Reading a Double-Phenylalanine Surface with a Nanobody

Two neighboring phenylalanines, with lysines on either side, give this site its character. They offer a binder greasy aromatic surface, but positive charge is never far away, and much of the stretch can also be gripped through its backbone. The target is a DUF721 domain-containing protein from a candidate phylum of Bacteria, and the binder is a nanobody.

Target sequence: MSLQKLSNLLPENITELRTNAQIEGAQVCQLWNDYAKQFFLKTISEGHEAINFRDGVLTILISEAAFADEINNQKHKIMASVNHALGKNMVVSVRFRS

Starting nanobody: QVQLQESGGGLVQAGGSLRVSCAASGRIFKLHIMAWFRQAPGKEREFLAAMNVVGSAYYGDSVRGRFTISRDYAKNSVDLQLDGLRPEDTAVYYCAAARQLVDNPLPSDVDYWGQGTQVTVSS

Computed backbone of the complex, before any changes:
């Protein structure tokens, strides 16, 4: 039984580059979600989620518009924690969606 | 590998000082609120102090002003300086780690525990 799949027919460097970029974006979002828990009680921790990272911009989905003010007050500390864990200044800004 | 290991406990006279330390794995230290609890015989574990990854400190009411929590980022350790010790401070002191900020945390809010270090304060 061959363990190779249709993925062996794709250009490896292009496919691998896209996969690595998607993995890095997911890691950035997970780091935000993990660090944010240290700054907010459960209501806000569970009421927001980092859902996308692209071109230095982290997109935060919020369940209530009022949470944006609380998150804005702490966002630079959370961004600094994420960037420190990544070893480079990847997150430049945060934007909110509802 | 050992995740949390306390040290620095011992016997001290009333009015004295002691520093307890907790060595944490790098992953736990970098991703968690680090905290100290204590347990006197026959009592529940009691929250003392916590510090998040950026150095914001939180103290229980019973020890405010007498105990000081700090992080040593080079050693991946969290320390608790115990000043003005009284016989009532005699307890096992536990290092703890948690991922979620909780007001007045209970033992059930902790993700990782150390083994504890005995502090005995003689009169």

Residues are numbered sequentially along each chain, so the nanobody positions do not follow an antibody numbering scheme. The structures and binding results described here all come from computer models; nothing has been measured in a laboratory.

On the target, the phenylalanines are F39 and F40, in the stretch from Y35 to K42. In the starting model, the binder's CDR1 lies along this stretch, with the backbones of K30 and L31 hydrogen-bonding to target Y35 and Q38. In CDR2, V53 packs against Y35 and Q38, while V54 packs against F39. In CDR3, the Q100 side chain hydrogen-bonds to S45 and to the backbone of K37 and F40, and L101 pairs with K37 backbone to backbone while resting on Q38, F39, F40 and L41. Each trial below changes one or two binder residues in the baseline, the best design so far.

Trial 1 combines H32Y in CDR1 with S56D in CDR2. It seems that this pair, placed in the baseline, is favorable to predicted binding. S56 has no steady target contact, whereas D56 forms a salt bridge with target K77. Opposite charges attract, so this new contact probably helps. Position 32 makes only slight contact with Q38 before and after, but the trial doesn't separate the two replacements. Both carry forward into the baseline.

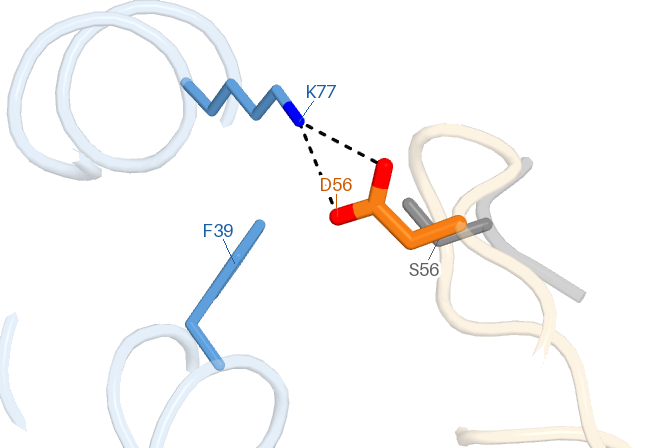
S56D near target residues F39 and K77, with the old side chain in gray, the new one in orange and the target's residues in blue. In every panel, a dashed line is a polar contact in that particular model; the text goes by what most predictions agree on, which may be fewer bonds.

Trial 2 pairs I33T in CDR1 with D56R in CDR2. The affinity flag for this pair points down, with a large predicted loss. In the baseline, I33 packs against target Q38 and D56 holds K77. With both replaced, the model no longer settles on a reliable binding arrangement, so no new contacts can be read. Arginine would bring positive charge toward a lysine, a likely source of repulsion, though I33T may contribute too. The baseline stays.

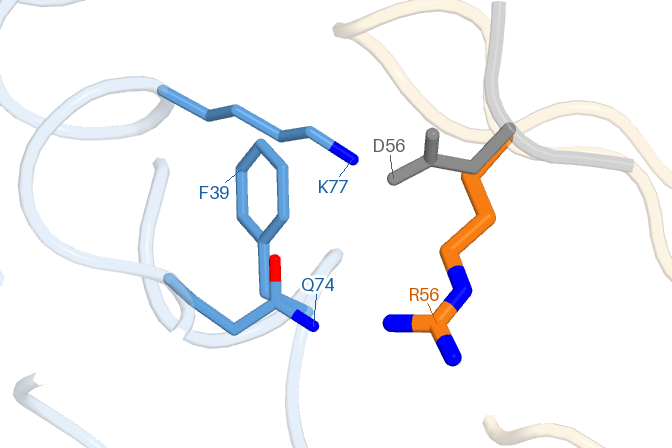
D56R, laid onto the earlier design's pose, with target residues F39, Q74 and K77.

Trial 3 makes two replacements in CDR2, N52T and D56W. After them, the predicted affinity for the target is much lower. N52 had packed against Q38 while its side chain hydrogen-bonded to that residue's backbone, and D56 had its salt bridge to K77. The variant's placement is too uncertain to show what replaces these contacts. Tryptophan has no negative charge to offer K77, which may be part of the problem, but the pair leaves the blame shared. The baseline is unchanged.

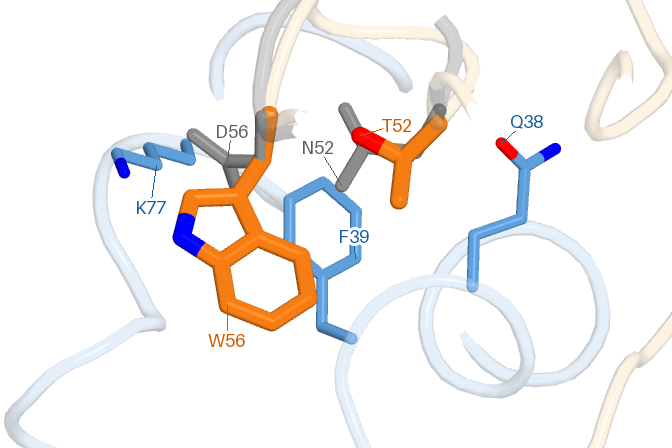
D56W and N52T, laid onto the earlier design's pose, with target residues Q38, F39 and K77.

Trial 4 joins V54D in CDR2 to R99K in CDR3. Predicted binding deteriorates sharply versus the baseline. V54 packs on target F39 and K77, and R99 forms a salt bridge with target D34. Lysine keeps the positive charge at position 99, so charge alone doesn't account for the result. An aspartate next to F39 is a plausible culprit, since a charged group is a poor partner for an aromatic ring, but no dependable pose confirms it. Neither replacement is kept.

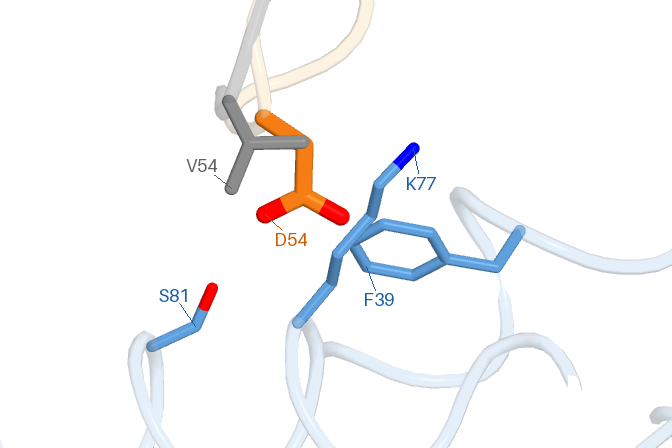
V54D, laid onto the earlier design's pose, with target residues F39, K77 and S81.

Trial 5 tries I33L in CDR1 with N104D in CDR3. With this pair, the binder is predicted to show a gain in affinity over the baseline. L33 still packs on target Q38, as I33 did, and position 104 has no steady target contact either way. The visible difference is elsewhere: the binder's N52 now also packs on F39. Leucine and isoleucine are similar in size and greasiness, so the contacts only hint at why the pair helps. L33 and D104 join the baseline.

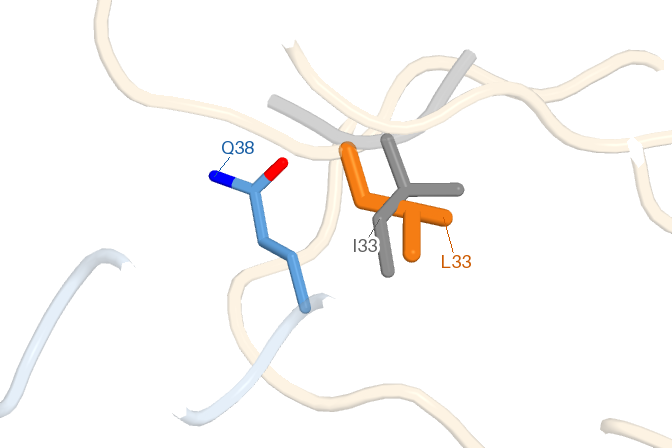
I33L beside target residue Q38.

Trial 6 brings together Y32W in CDR1 and D103L in CDR3. It seems that this pair, placed in the baseline, is strongly unfavorable to predicted binding. Yet the listed contacts hardly move: position 32 still makes only slight contact with target Q38, and position 103 still packs on L41. Leucine against leucine looks reasonable on paper, so the contacts don't explain the drop. The baseline keeps Y32 and D103.

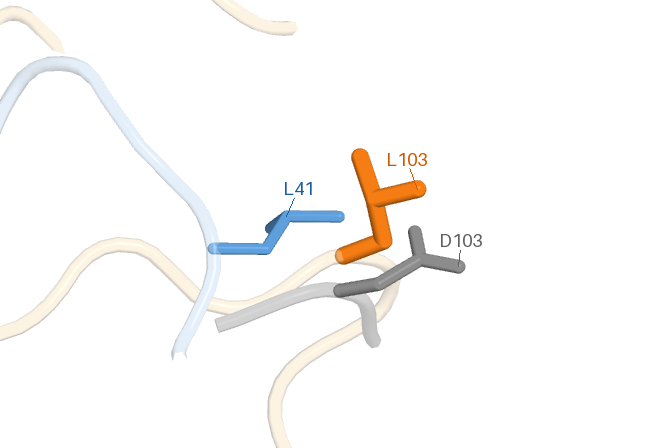
D103L beside target residue L41.

Trial 7 makes a single replacement in CDR3, Q100M. The affinity flag is down, and the predicted loss is large. Q100 is a busy residue: its side chain hydrogen-bonds to the backbone of target K37 and F40 and to S45, and it packs on K37 and K42. M100 keeps only the packing on K37. Methionine can fill space but cannot hydrogen-bond as glutamine's amide does, which likely accounts for much of the loss. Q100 remains.

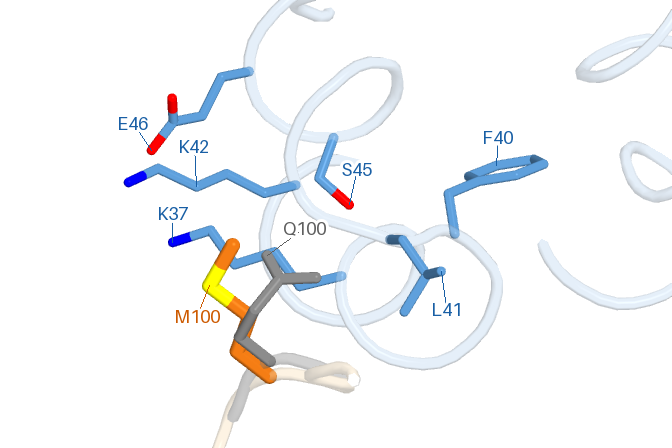
Q100M with target residues K37, F40, L41, K42, S45 and E46.

Trial 8 puts two larger side chains into CDR2, N52M and V54Y. After these replacements, the predicted affinity for the target is far lower. In the baseline, N52 packs on Q38 and F39, while V54 packs on F39 and K77. The model finds no trustworthy placement for the variant. Extra bulk at two neighboring points of contact may not fit, though the trial can't say which residue matters more. Both original residues stay.

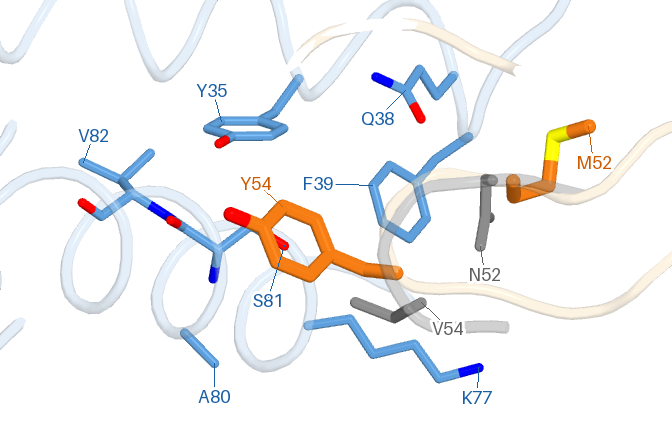
V54Y and N52M, laid onto the earlier design's pose, with target residues including Q38, F39 and K77.

Trial 9 pairs L31Q in CDR1 with L101G in CDR3. Predicted binding deteriorates greatly versus the baseline. L31 gives target Q38 a backbone hydrogen bond, and L101 combines its backbone pairing to K37 with side-chain packing on Q38, F40 and L41. The variant has no dependable pose. Glycine has no side chain to cover those target residues, a probable weakness, but L31Q may add to it. The baseline holds.

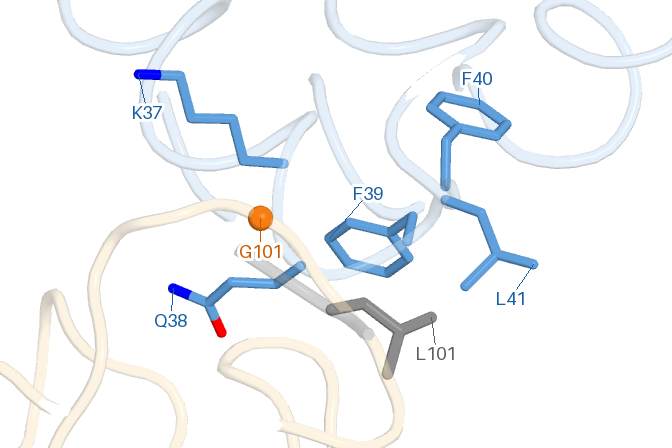
L101G, laid onto the earlier design's pose, with target residues K37, Q38, F39, F40 and L41.

Trial 10 returns to position 100 with Q100Y alone. The binder is predicted to show a large loss in affinity relative to the baseline. The glutamine's hydrogen bonds to S45 and to the backbone of K37 and F40 are again at stake, and this time the modelled pose is not reliable. Tyrosine does have a polar hydroxyl, but it is carried on a much bulkier ring, which probably can't stand in for the compact amide. Q100 stays.

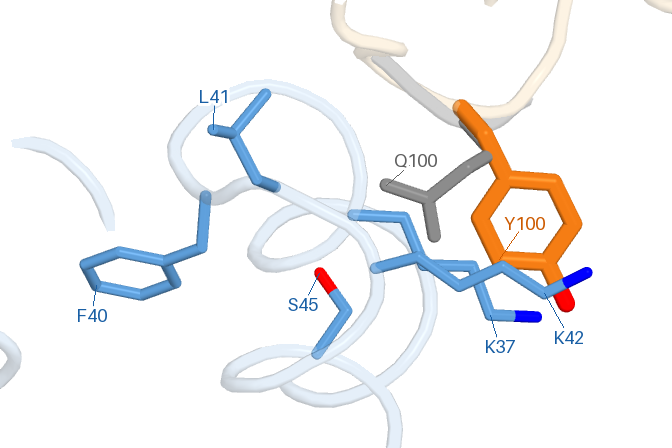
Q100Y with target residues K37, F40, L41, K42 and S45.

Trial 11 combines V53E in CDR2 with L101R in CDR3. It seems that this pair, placed in the baseline, is highly unfavorable to predicted binding. V53 packs on target Y35 and Q38 and makes a backbone hydrogen bond to Q38, while L101 covers Q38, F40 and L41. The variant's pose can't be trusted. Both replacements put charge where a greasy side chain had been, and R101 would also sit near target K37, so a mismatch is likely. Neither is adopted.

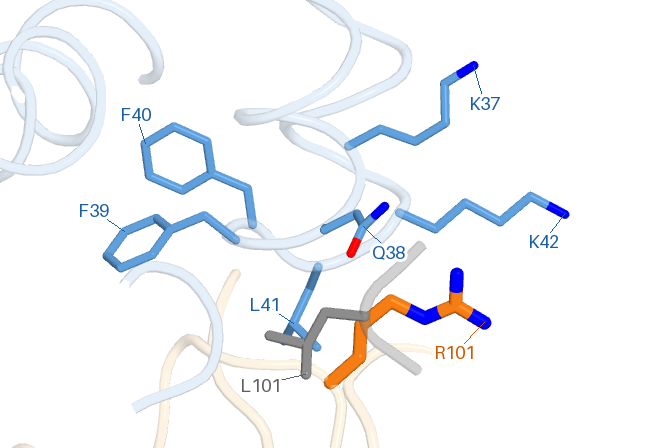
L101R with target residues K37, Q38, F39, F40, L41 and K42.

Trial 12 changes one CDR1 residue, K30L. The affinity flag is up: predicted binding improves. K30 had touched the target through a backbone hydrogen bond to Y35. L30 keeps that bond and adds side-chain packing on I14 and A85. Nearby, the binder's R27 gains contact with E12, packing on it and hydrogen-bonding to its backbone. Swapping a charged side chain for a greasy one beside I14 and A85 is a sensible explanation. L30 enters the baseline.

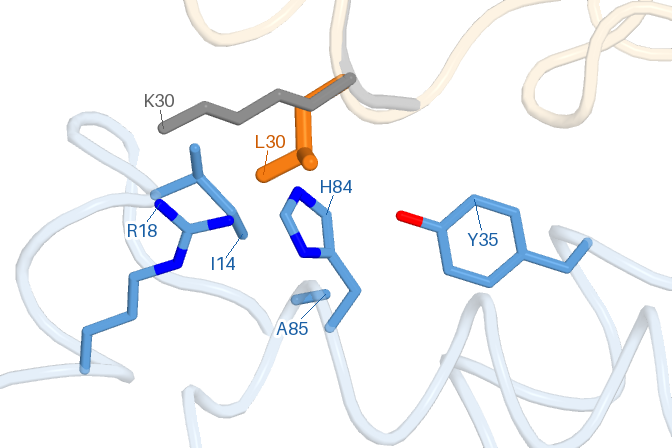
K30L, with the old binder laid onto the new pose, and target residues I14, R18, Y35, H84 and A85.

Trial 13 tests N52T in CDR2 by itself. After it, the predicted affinity for the target is much lower. N52 packs on target Q38 and F39, and the model can't place the threonine variant with confidence. Threonine is smaller and lacks asparagine's amide, so it may simply cover less of this surface. Since the replacement stands alone here, it is enough to cause the predicted loss in this baseline. N52 remains.

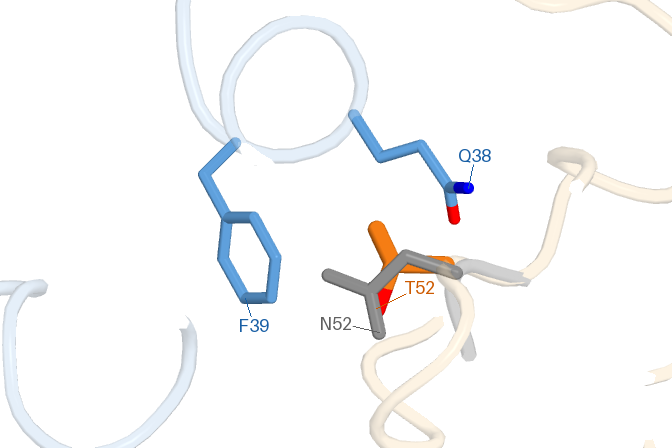
N52T, laid onto the earlier design's pose, with target residues Q38 and F39.

Trial 14 places L33R in CDR1 and V53Y in CDR2. Predicted binding deteriorates heavily versus the baseline, even though new contacts appear. R33 still packs on target Q38. Y53 keeps the backbone hydrogen bond to Q38 and the packing on Y35, and it reaches S81 and H84 as well. Meanwhile, R27 stops packing on E12, L30 on A85, and Q100 loses its bond to the K37 backbone. The larger side chains may disturb their neighbors. The baseline stands.

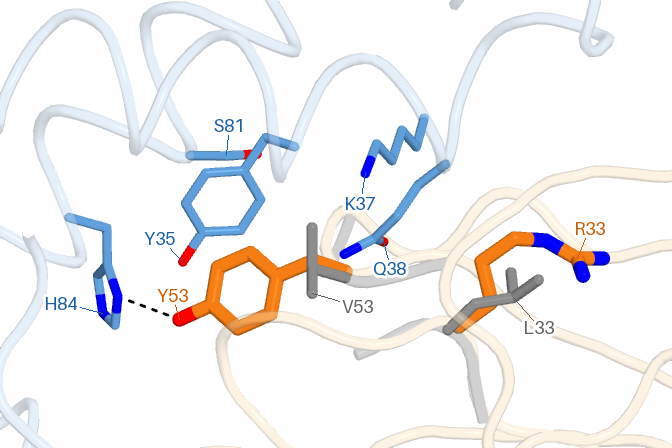
V53Y and L33R with target residues Y35, K37, Q38, S81 and H84.

Trial 15 pairs R27Y in CDR1 with D103E in CDR3. The binder is predicted to show rough parity in affinity with the baseline. R27's side chain hydrogen-bonds to the backbone of target P11 and E12; Y27 bonds to the backbone of L6 instead. E103 packs on L41, as D103 did. The model also loses R99's salt bridge with D34, so the new bond may offset some losses. With no clear gain, the baseline is not updated.

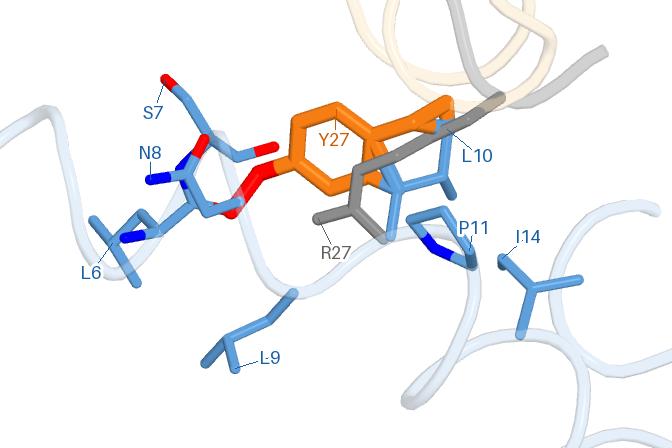
R27Y with target residues including L6, P11 and I14.

Trial 16 combines two CDR1 replacements, R27G and L33I. It seems that this pair, placed in the baseline, is very unfavorable to predicted binding. G27 has no steady target contact, so the bonds to P11 and E12 disappear. I33 still packs on Q38, but L30 no longer packs on A85, nor N52 on F39. Glycine's missing side chain is a likely part of the cost, with L33I possibly adding to it. R27 and L33 are retained.

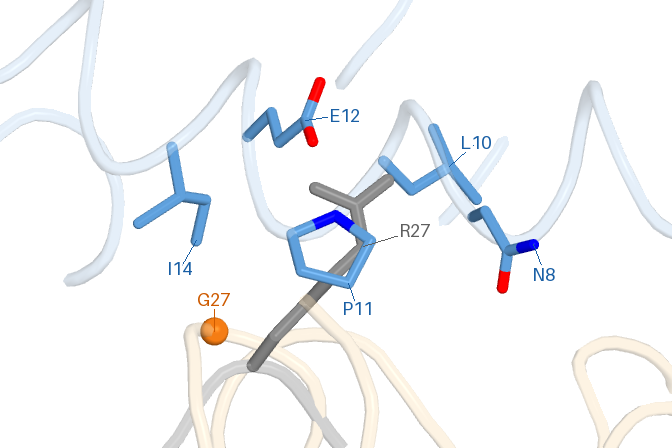
R27G with target residues N8, L10, P11, E12 and I14.

Trial 17 makes two CDR3 replacements, R99Y and V102F. The affinity flag is down, by a wide predicted margin. R99 forms a salt bridge with target D34, while V102 makes only slight contact with L41. The variant has no pose firm enough to interpret. Tyrosine lacks the positive charge that suits D34, which may explain part of the drop, but V102F is not ruled out. The baseline is unchanged.

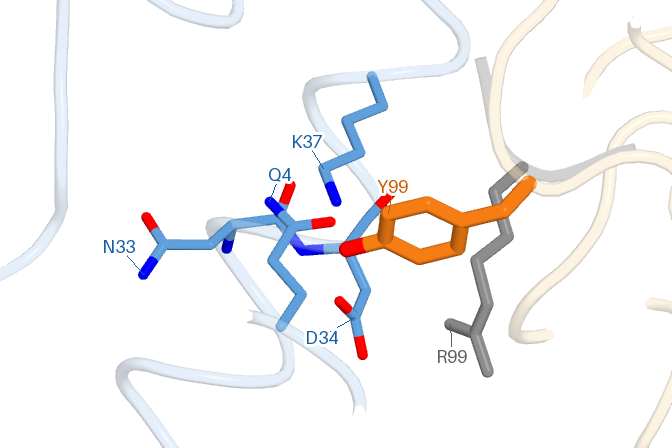
R99Y, laid onto the earlier design's pose, with target residues Q4, N33, D34 and K37.

Trial 18 examines L101T in CDR3 alone. After it, the predicted affinity for the target falls far below the baseline's. L101 pairs with the K37 backbone and packs on Q38, F40 and L41; the threonine variant yields no reliable arrangement. Threonine is smaller and more polar, so it probably covers this greasy patch less well. L101 stays in place.

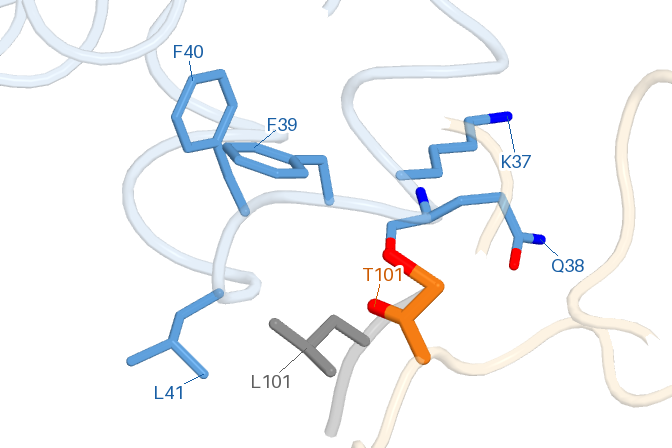
L101T with target residues K37, Q38, F39, F40 and L41.

The best design is therefore the one reached in trial 12. It carries K30L, H32Y, I33L, S56D and N104D, and is predicted to bind far better than the starting nanobody.

Final nanobody: QVQLQESGGGLVQAGGSLRVSCAASGRIFLLYLMAWFRQAPGKEREFLAAMNVVGDAYYGDSVRGRFTISRDYAKNSVDLQLDGLRPEDTAVYYCAAARQLVDDPLPSDVDYWGQGTQVTVSS

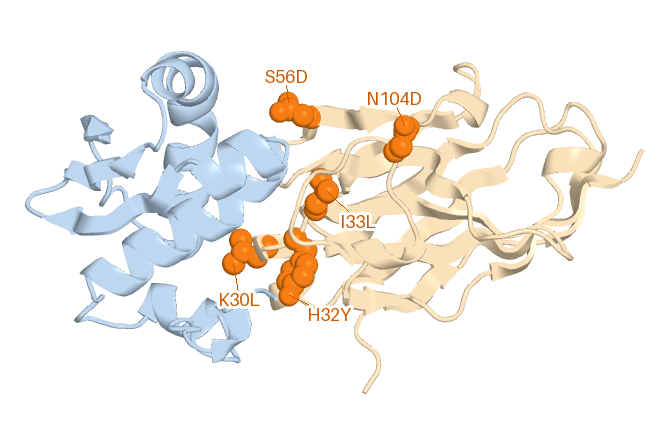
The whole final complex, with the target in pale blue, the binder in pale orange and the side chains that differ from the start as orange spheres.

What does this target want from a binder? The predictions favor a CDR3 centered on Q100 and L101. Position 100 needs glutamine's compact, polar side chain: methionine and tyrosine each fail alone. Position 101 needs a greasy side chain as large as leucine. Threonine fails there alone, and glycine and arginine fail in pairs.

In CDR2, the predictions favor asparagine at 52, where threonine alone is costly, and small, greasy valines at 53 and 54. Charged or bulky replacements at the valines do badly, though always with a partner change. An aspartate at 56 suits K77, while arginine and tryptophan there appear only in losing pairs.

In CDR1, leucine at 30 is the clearest gain, because it was tested alone and meets I14 and A85. Leucine at 33 is favored more tentatively. Position 27 seems to want a side chain that can hydrogen-bond: arginine serves, tyrosine is tolerated alongside D103E, and glycine appears only in a losing pair. Arginine at 99 matches D34, but its replacements were never tested alone.

The main things to avoid are losing Q100's hydrogen bonds, shrinking L101, and placing positive charge near the target's lysines. Preserved contacts are no guarantee either, as Y32W with D103L shows.